Redesigning a minibinder against a Nudix hydrolase domain

The target is a Nudix hydrolase domain-containing protein from Actinomycetes, or possibly one domain of it: MTDKHLVYCWIERDGQVLFLRRGPGVFLGGKWELPGGTVEPGEAHEAAAVREVAEETGLTVRLLGERSRTSWPDVDGRELTIHARIYTAEEQGRGEVVLNPAEHQEFTWIAPERVAGLDAAEHFRQQR

The starting design is a 64-residue minibinder: SREEAILRMLKANKREANERVAEYEKLLGSDSPEAKAAKRRAKRAVDDYIDGLIFYGPILLENQ

Here is the predicted structure of the unmutated complex.
Amino acid sequence: MTDKHLVYCWIERDGQVLFLRRGPGVFLGGKWELPGGTVEPGEAHEAAAVREVAEETGLTVRLLGERSRTSWPDVDGRELTIHARIYTAEEQGRGEVVLNPAEHQEFTWIAPERVAGLDAAEHFRQQR
Amino acid sequence: SREEAILRMLKANKREANERVAEYEKLLGSDSPEAKAAKRRAKRAVDDYIDGLIFYGPILLENQ
Repeated sequence: MTDKHLVYCWIERDGQVLFLRRGPGVFLGGKWELPGGTVEPGEAHEAAAVREVAEETGLTVRLLGERSRTSWPDVDGRELTIHARIYTAEEQGRGEVVLNPAEHQEFTWIAPERVAGLDAAEHFRQQR
Repeated sequence: SREEAILRMLKANKREANERVAEYEKLLGSDSPEAKAAKRRAKRAVDDYIDGLIFYGPILLENQ
């Protein structure tokens, strides 16, 4: 039985939030997501969030607080539970977003009220 | 139905992840190119299963 922990960052710039679009060659290509990823063994959730943002976007952020937590069980058993946390994060400086094209094909700064219309996972679209 | 197709896809991803993990586990303790490749395949398959659960899991839970 293994729990998996994912962390994501809600980063606003001029009232708009950063979303990344998954690359066409990866599973669920073309879907949008917040910057983030899996917490590594022995890694603090907050450290993972900062690391994933840096790896995926080149941005350096400071976490301001936790926005939400969501959990999903395994589809046909209780062998795996997924836990996701979304943090509000503040940029340290104003850098250029630089993507890894093997993972993400584009990014957008989008008004929070338009996030619900993105082709993205439910827990991202439910953010305020 | 859409929900049946989603469930089939998630179960296939779970089976793939289990198979790739099992292949890697046979090579634990090795630092060979084969062991490294098996580790990468297992990680990718597990990540794909997790991503599927994140995107589609809530839809299936509404029907539980």

The site spans target strands (Lys4, Leu6, Trp72, Ile82), a short helix (Glu122 to Phe124) and loops bearing Phe27, Leu28, Val75 and the acidic Asp74, Asp76 and Glu79. The binder's first helix meets the loops, while its second also lies across the strands. All structures and changes in binding here are computed, and none is measured. Every substitution is in the binder, and each mutant is built from the running best and compared with it.

Problem: What do L10F and D51P do together?

Solution: Predicted affinity is lower. Binder Leu10 originally touches target Val75, while binder Asp51 forms a salt bridge with target Arg22 and touches Phe27. The mutant cannot be placed reliably on the target. Proline removes the charge and may distort the second helix, but neither substitution is tested alone.

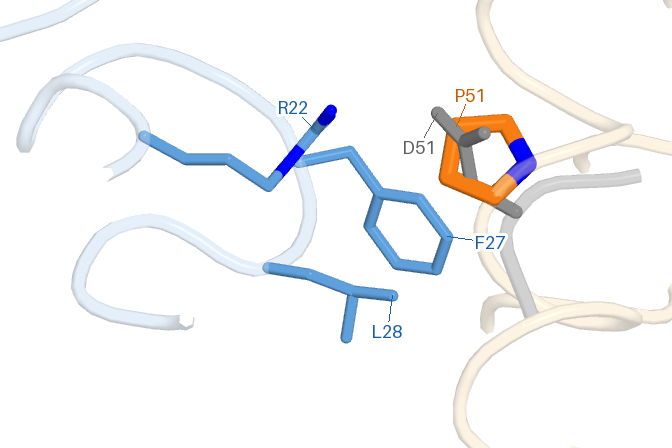
D51P beside target Arg22, Phe27 and Leu28, with the old side chain gray, the new one orange and target residues blue. Throughout, dashed lines are the polar contacts of just the one model drawn; some don't hold up in repeat predictions, and the text doesn't count them.

Problem: How does the pair L53F and F55N fare?

Solution: This mutant has lower predicted affinity. Beforehand, binder Leu53 rests on target Val75 and Ile82, and binder Phe55 on target Leu28, Lys31, Ala120 and Ala121. The new arrangement is uncertain, so crowding at 53 and lost nonpolar packing at 55 are only possibilities.

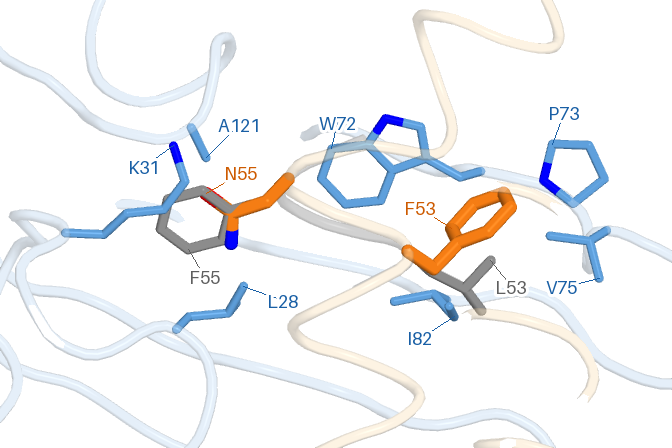
L53F and F55N with target Leu28, Lys31, Val75 and Ile82.

Problem: What follows from I54M?

Solution: Predicted affinity is about the same. Methionine keeps isoleucine's contacts with target Leu6 and Trp72 and adds Phe124, to no evident benefit.

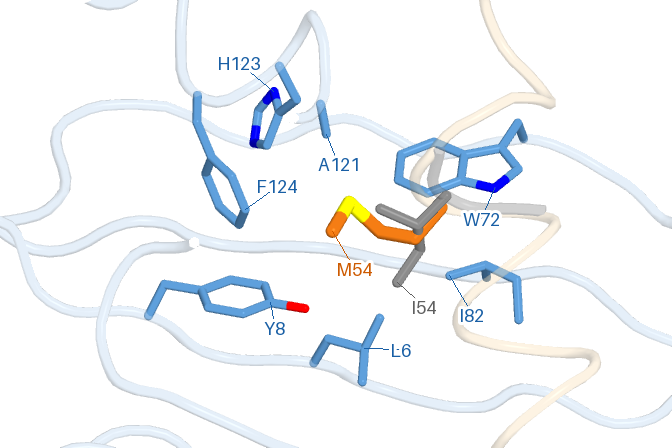
I54M near target Leu6, Trp72 and Phe124.

Problem: What is the effect of Y49F?

Solution: Predicted affinity hardly moves. The ring still lies against target Asp74 and Leu80, but the hydroxyl's hydrogen bond to Asp74 is gone, suggesting that this bond contributes little.

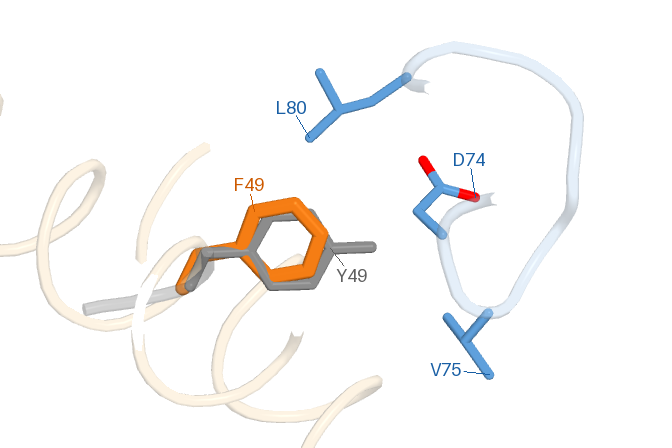
Y49F beside target Asp74, Val75 and Leu80.

Problem: How does I54E compare with the running best?

Solution: Predicted affinity is higher, and this mutant becomes the running best. Where isoleucine touches target Leu6 and Trp72, glutamate keeps Trp72, lies against His123 and hydrogen bonds to Tyr8 and His123. Its carboxylate probably satisfies polar groups that a hydrocarbon cannot, though contacts along the binder's first helix also shift.

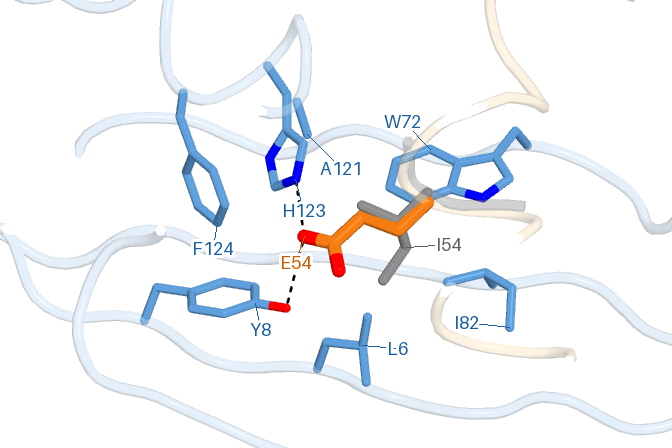
I54E among target Tyr8, Trp72 and His123.

Problem: What happens with D48N?

Solution: There is little change in predicted affinity. Aspartate and asparagine both touch target Phe27, so the charge seems dispensable.

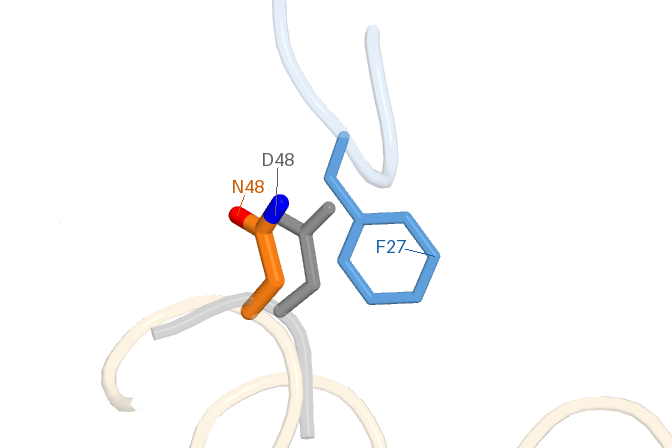
D48N next to target Phe27.

Problem: What does E4Y do in the first helix?

Solution: Predicted affinity stays level. Glutamate only grazes target Val75, whereas tyrosine meets Val75 and Asp76 and hydrogen bonds to the latter. Binder Arg8 loses its contact with target Val75, which may offset the gain.

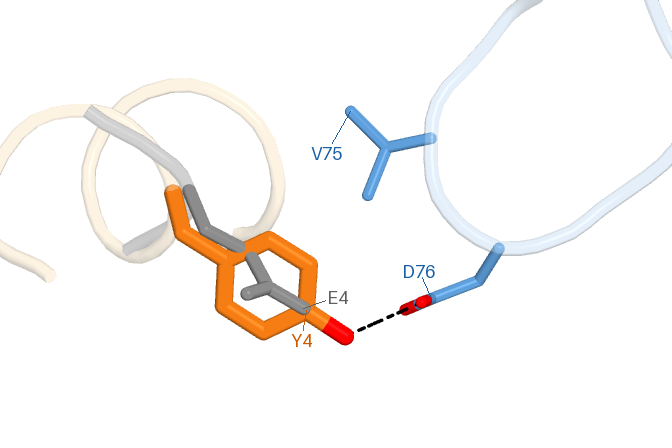
E4Y beside target Val75 and Asp76.

Problem: How does I50M fare?

Solution: It lowers predicted affinity. Isoleucine sits against target Lys4, Leu6 and Ile82, while methionine reaches Lys4 and Leu80. Binder Tyr49 also loses its packing against target Asp74 and Leu80, as does binder Glu54 against target Trp72. The longer side chain may unsettle its neighbors on the helix.

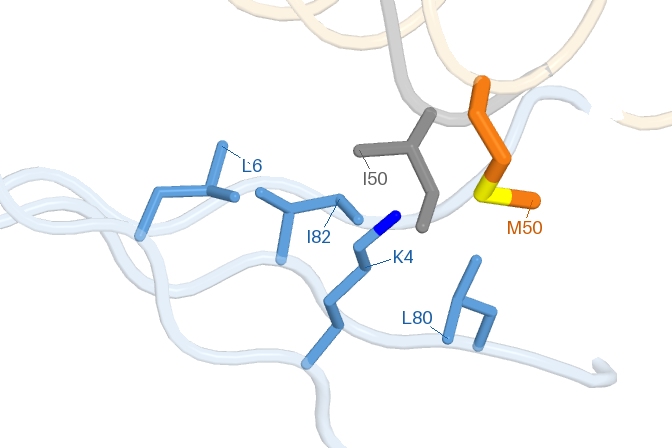
I50M with target Lys4, Leu6, Leu80 and Ile82.

Problem: What comes of combining K14R and G57V?

Solution: The pair gives higher predicted affinity, and both join Glu54 in the running best. The salt bridge from binder position 14 moves from target Glu79 to Asp76. At binder position 57, glycine scarcely reaches target Trp72, while valine rests on Trp72 and Pro73. Added nonpolar packing is a plausible reason, but neither substitution can be credited alone.

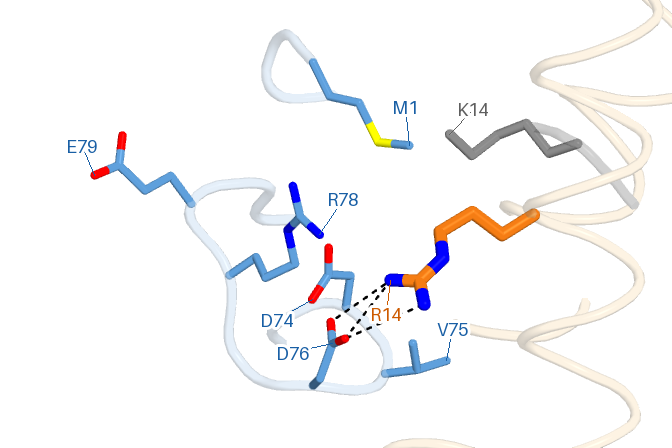
K14R near target Asp74, Asp76 and Glu79.

Problem: What do D48M and V57M do together?

Solution: Predicted affinity is much as before. Binder Met48 touches target Phe27 just as aspartate does, and binder Met57 adds target Val75 to valine's Trp72 and Pro73. The extra length brings no apparent advantage.

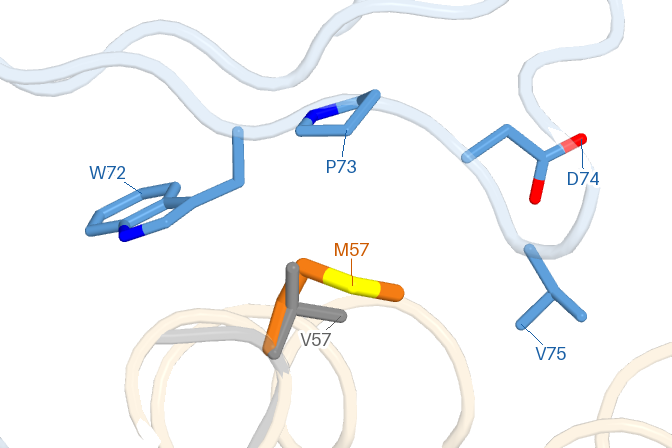
V57M beside target Trp72, Pro73 and Val75.

Problem: What is the effect of E54M?

Solution: Predicted affinity is far lower. Methionine fits against target Trp72, Ala121, His123 and Phe124, but lacks glutamate's hydrogen bonds to Tyr8 and His123. Nonpolar contact appears a poor replacement for those bonds.

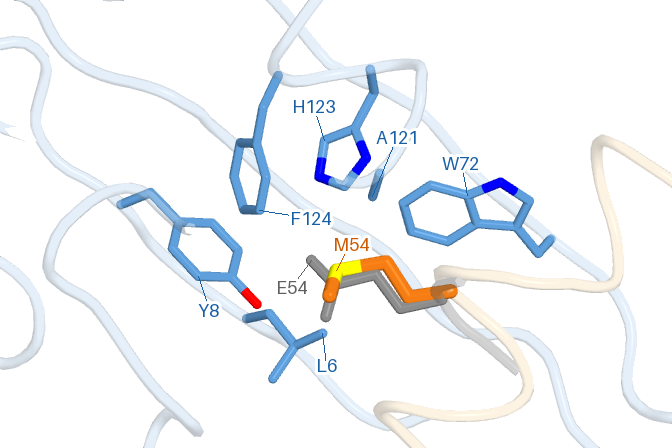
E54M among target Tyr8, Trp72, His123 and Phe124.

Problem: What follows from I50D?

Solution: Predicted affinity holds roughly steady. Aspartate gives up target Leu6, keeps Lys4 and Ile82, and forms a salt bridge with Lys4 that may compensate. Losing target Leu6 is therefore unlikely to be the whole explanation for I50M.

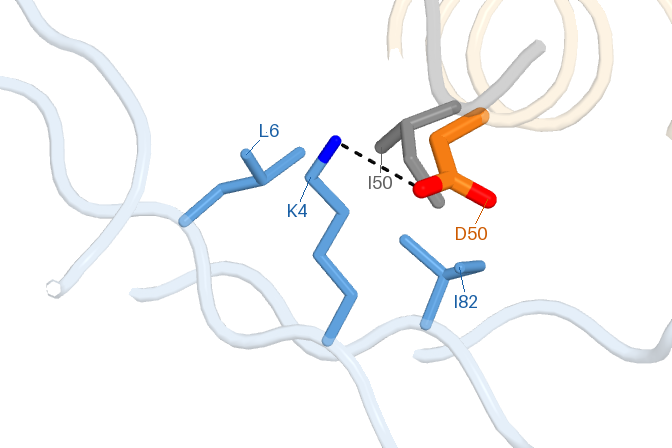
I50D with target Lys4, Leu6 and Ile82.

Problem: How do R14K and E54I, both starting residues, fare together?

Solution: Predicted affinity is lower. Binder Lys14 pairs with target Asp74, Asp76 and Glu79, where arginine pairs only with Asp76. Binder Ile54 touches target Leu6, Trp72 and Ile82 but cannot hydrogen bond to Tyr8 or His123. The earlier single substitution I54E points to position 54 as the likely cause.

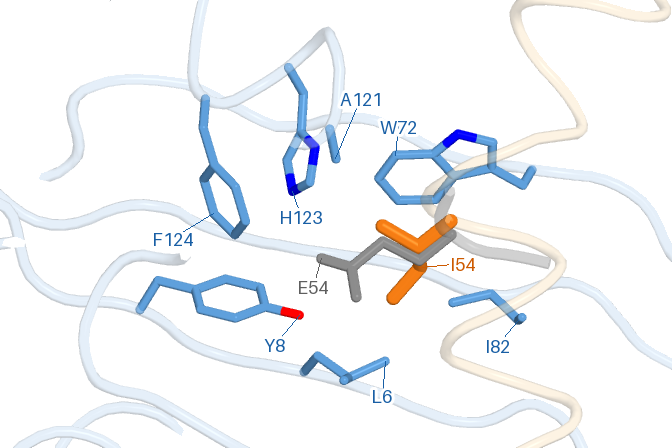
E54I near target Leu6, Tyr8, Trp72 and His123.

Problem: What happens with E54F?

Solution: The result is lower predicted affinity. Phenylalanine contacts target Leu6, Tyr8, Trp72, Ala84, Ala121, His123 and Phe124, yet makes neither of glutamate's hydrogen bonds. Matching the polar groups seems to matter more here than broad contact.

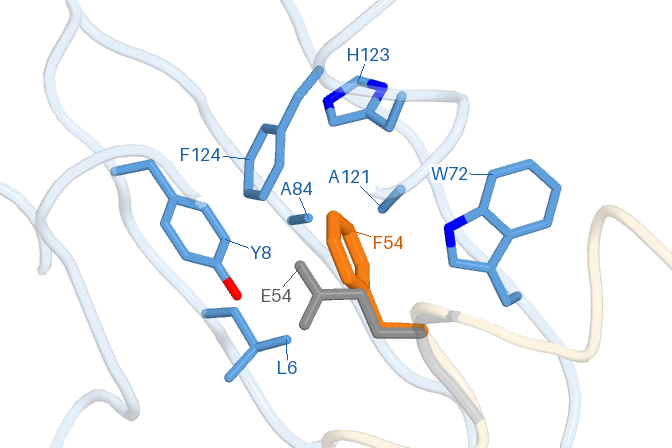
E54F among target Tyr8, Trp72, Ala84 and His123.

Problem: How does F55M compare with the running best?

Solution: The two have similar predicted affinity. Methionine covers the same target residues as phenylalanine, Leu28, Lys31, Ala120 and Ala121, so this patch seems not to require an aromatic ring.

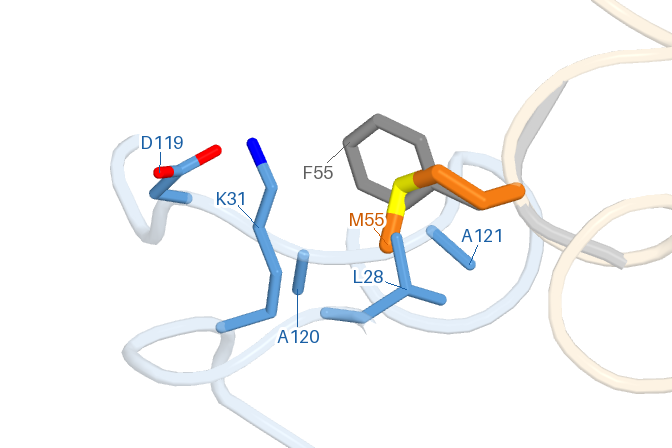
F55M beside target Leu28, Lys31, Ala120 and Ala121.

Problem: What does E4L do?

Solution: Predicted affinity is higher, and Leu4 enters the running best. Glutamate has no stable target contact, while leucine settles against target Val75. Binder Arg8 gains a salt bridge to target Asp76, and binder Leu10 moves from target Val75 to Phe27. Tyrosine also removes the charge and reaches Val75, without benefit in an earlier design, so leucine's shape or these accompanying shifts may be what counts.

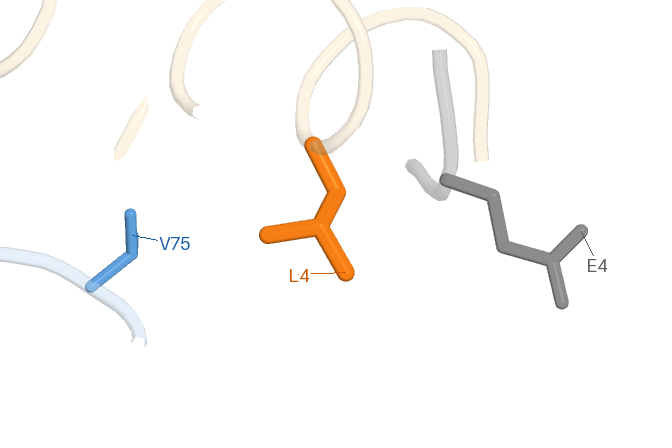
E4L beside target Val75, with the old binder laid onto the new pose.

Problem: What comes of combining R14K and I50V?

Solution: Predicted affinity is essentially unchanged. Binder Arg14 has a salt bridge with target Glu79 in the running best, whereas lysine only brushes that residue. Binder Val50 keeps isoleucine's contacts with target Lys4, Leu6 and Ile82. Together, these conservative substitutions appear tolerated.

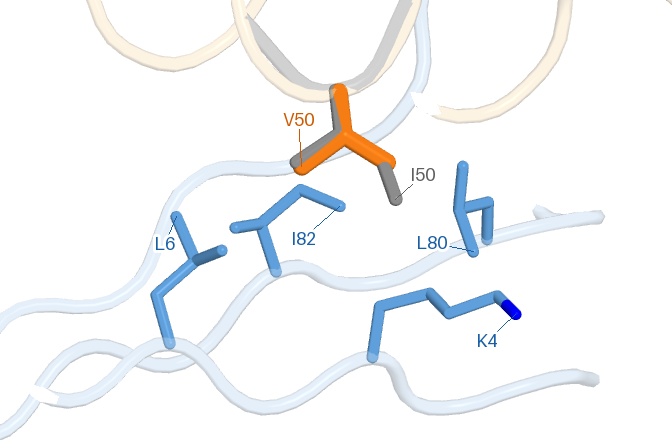
I50V with target Lys4, Leu6 and Ile82.

Problem: How does the pair D48E and E54F fare?

Solution: Predicted affinity is much lower. Binder Glu48 retains the contact with target Phe27, while binder Phe54 again trades the hydrogen bonds to target Tyr8 and His123 for wider packing. That fits the loss with E54F alone, though the contacts do not explain why this drop is larger.

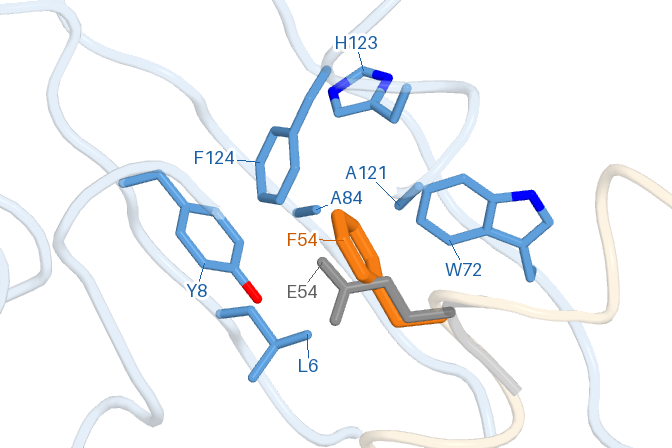
E54F near target Tyr8, Trp72, His123 and Phe124.

The best design overall carries E4L, K14R, I54E and G57V, with a confidently modelled interface and far higher predicted affinity than the start: SRELAILRMLKANRREANERVAEYEKLLGSDSPEAKAAKRRAKRAVDDYIDGLEFYVPILLENQ

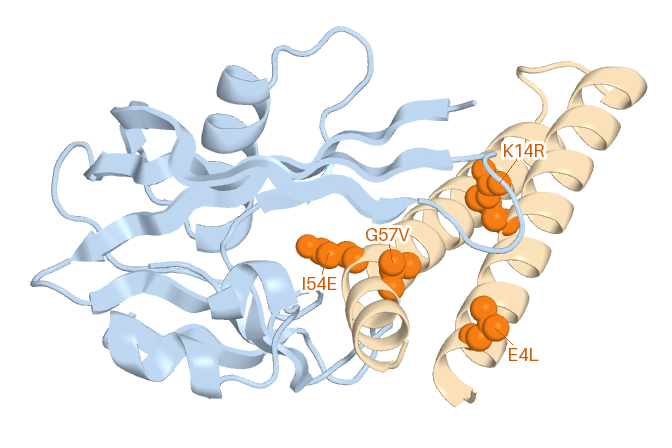
The final complex, with the target pale blue, the binder pale orange and the side chains that differ from the start as orange spheres.

The predictions most clearly favor glutamate at binder position 54, hydrogen bonded to target Tyr8 and His123. Around it they favor nonpolar packing: phenylalanine or methionine at binder position 55 against target Leu28 and Ala121, and isoleucine at binder position 50 against target Lys4, Leu6 and Ile82, where the compact valine and aspartate also appear tolerated. Binder Val57, on target Trp72, is favored in combination with binder Arg14. On the first helix, the favored design sets Leu4 against target Val75 and faces the acidic loop with basic side chains. Binder position 48 accepts varied side chains, and binder Tyr49 can spare its hydroxyl.

The predictions argue against nonpolar residues at binder position 54, however widely they pack, and against methionine at 50. They also suggest avoiding L10F with D51P and L53F with F55N, and so keeping the salt bridge from binder Asp51 to target Arg22 and the packing of binder Leu53, although that evidence comes only from paired substitutions.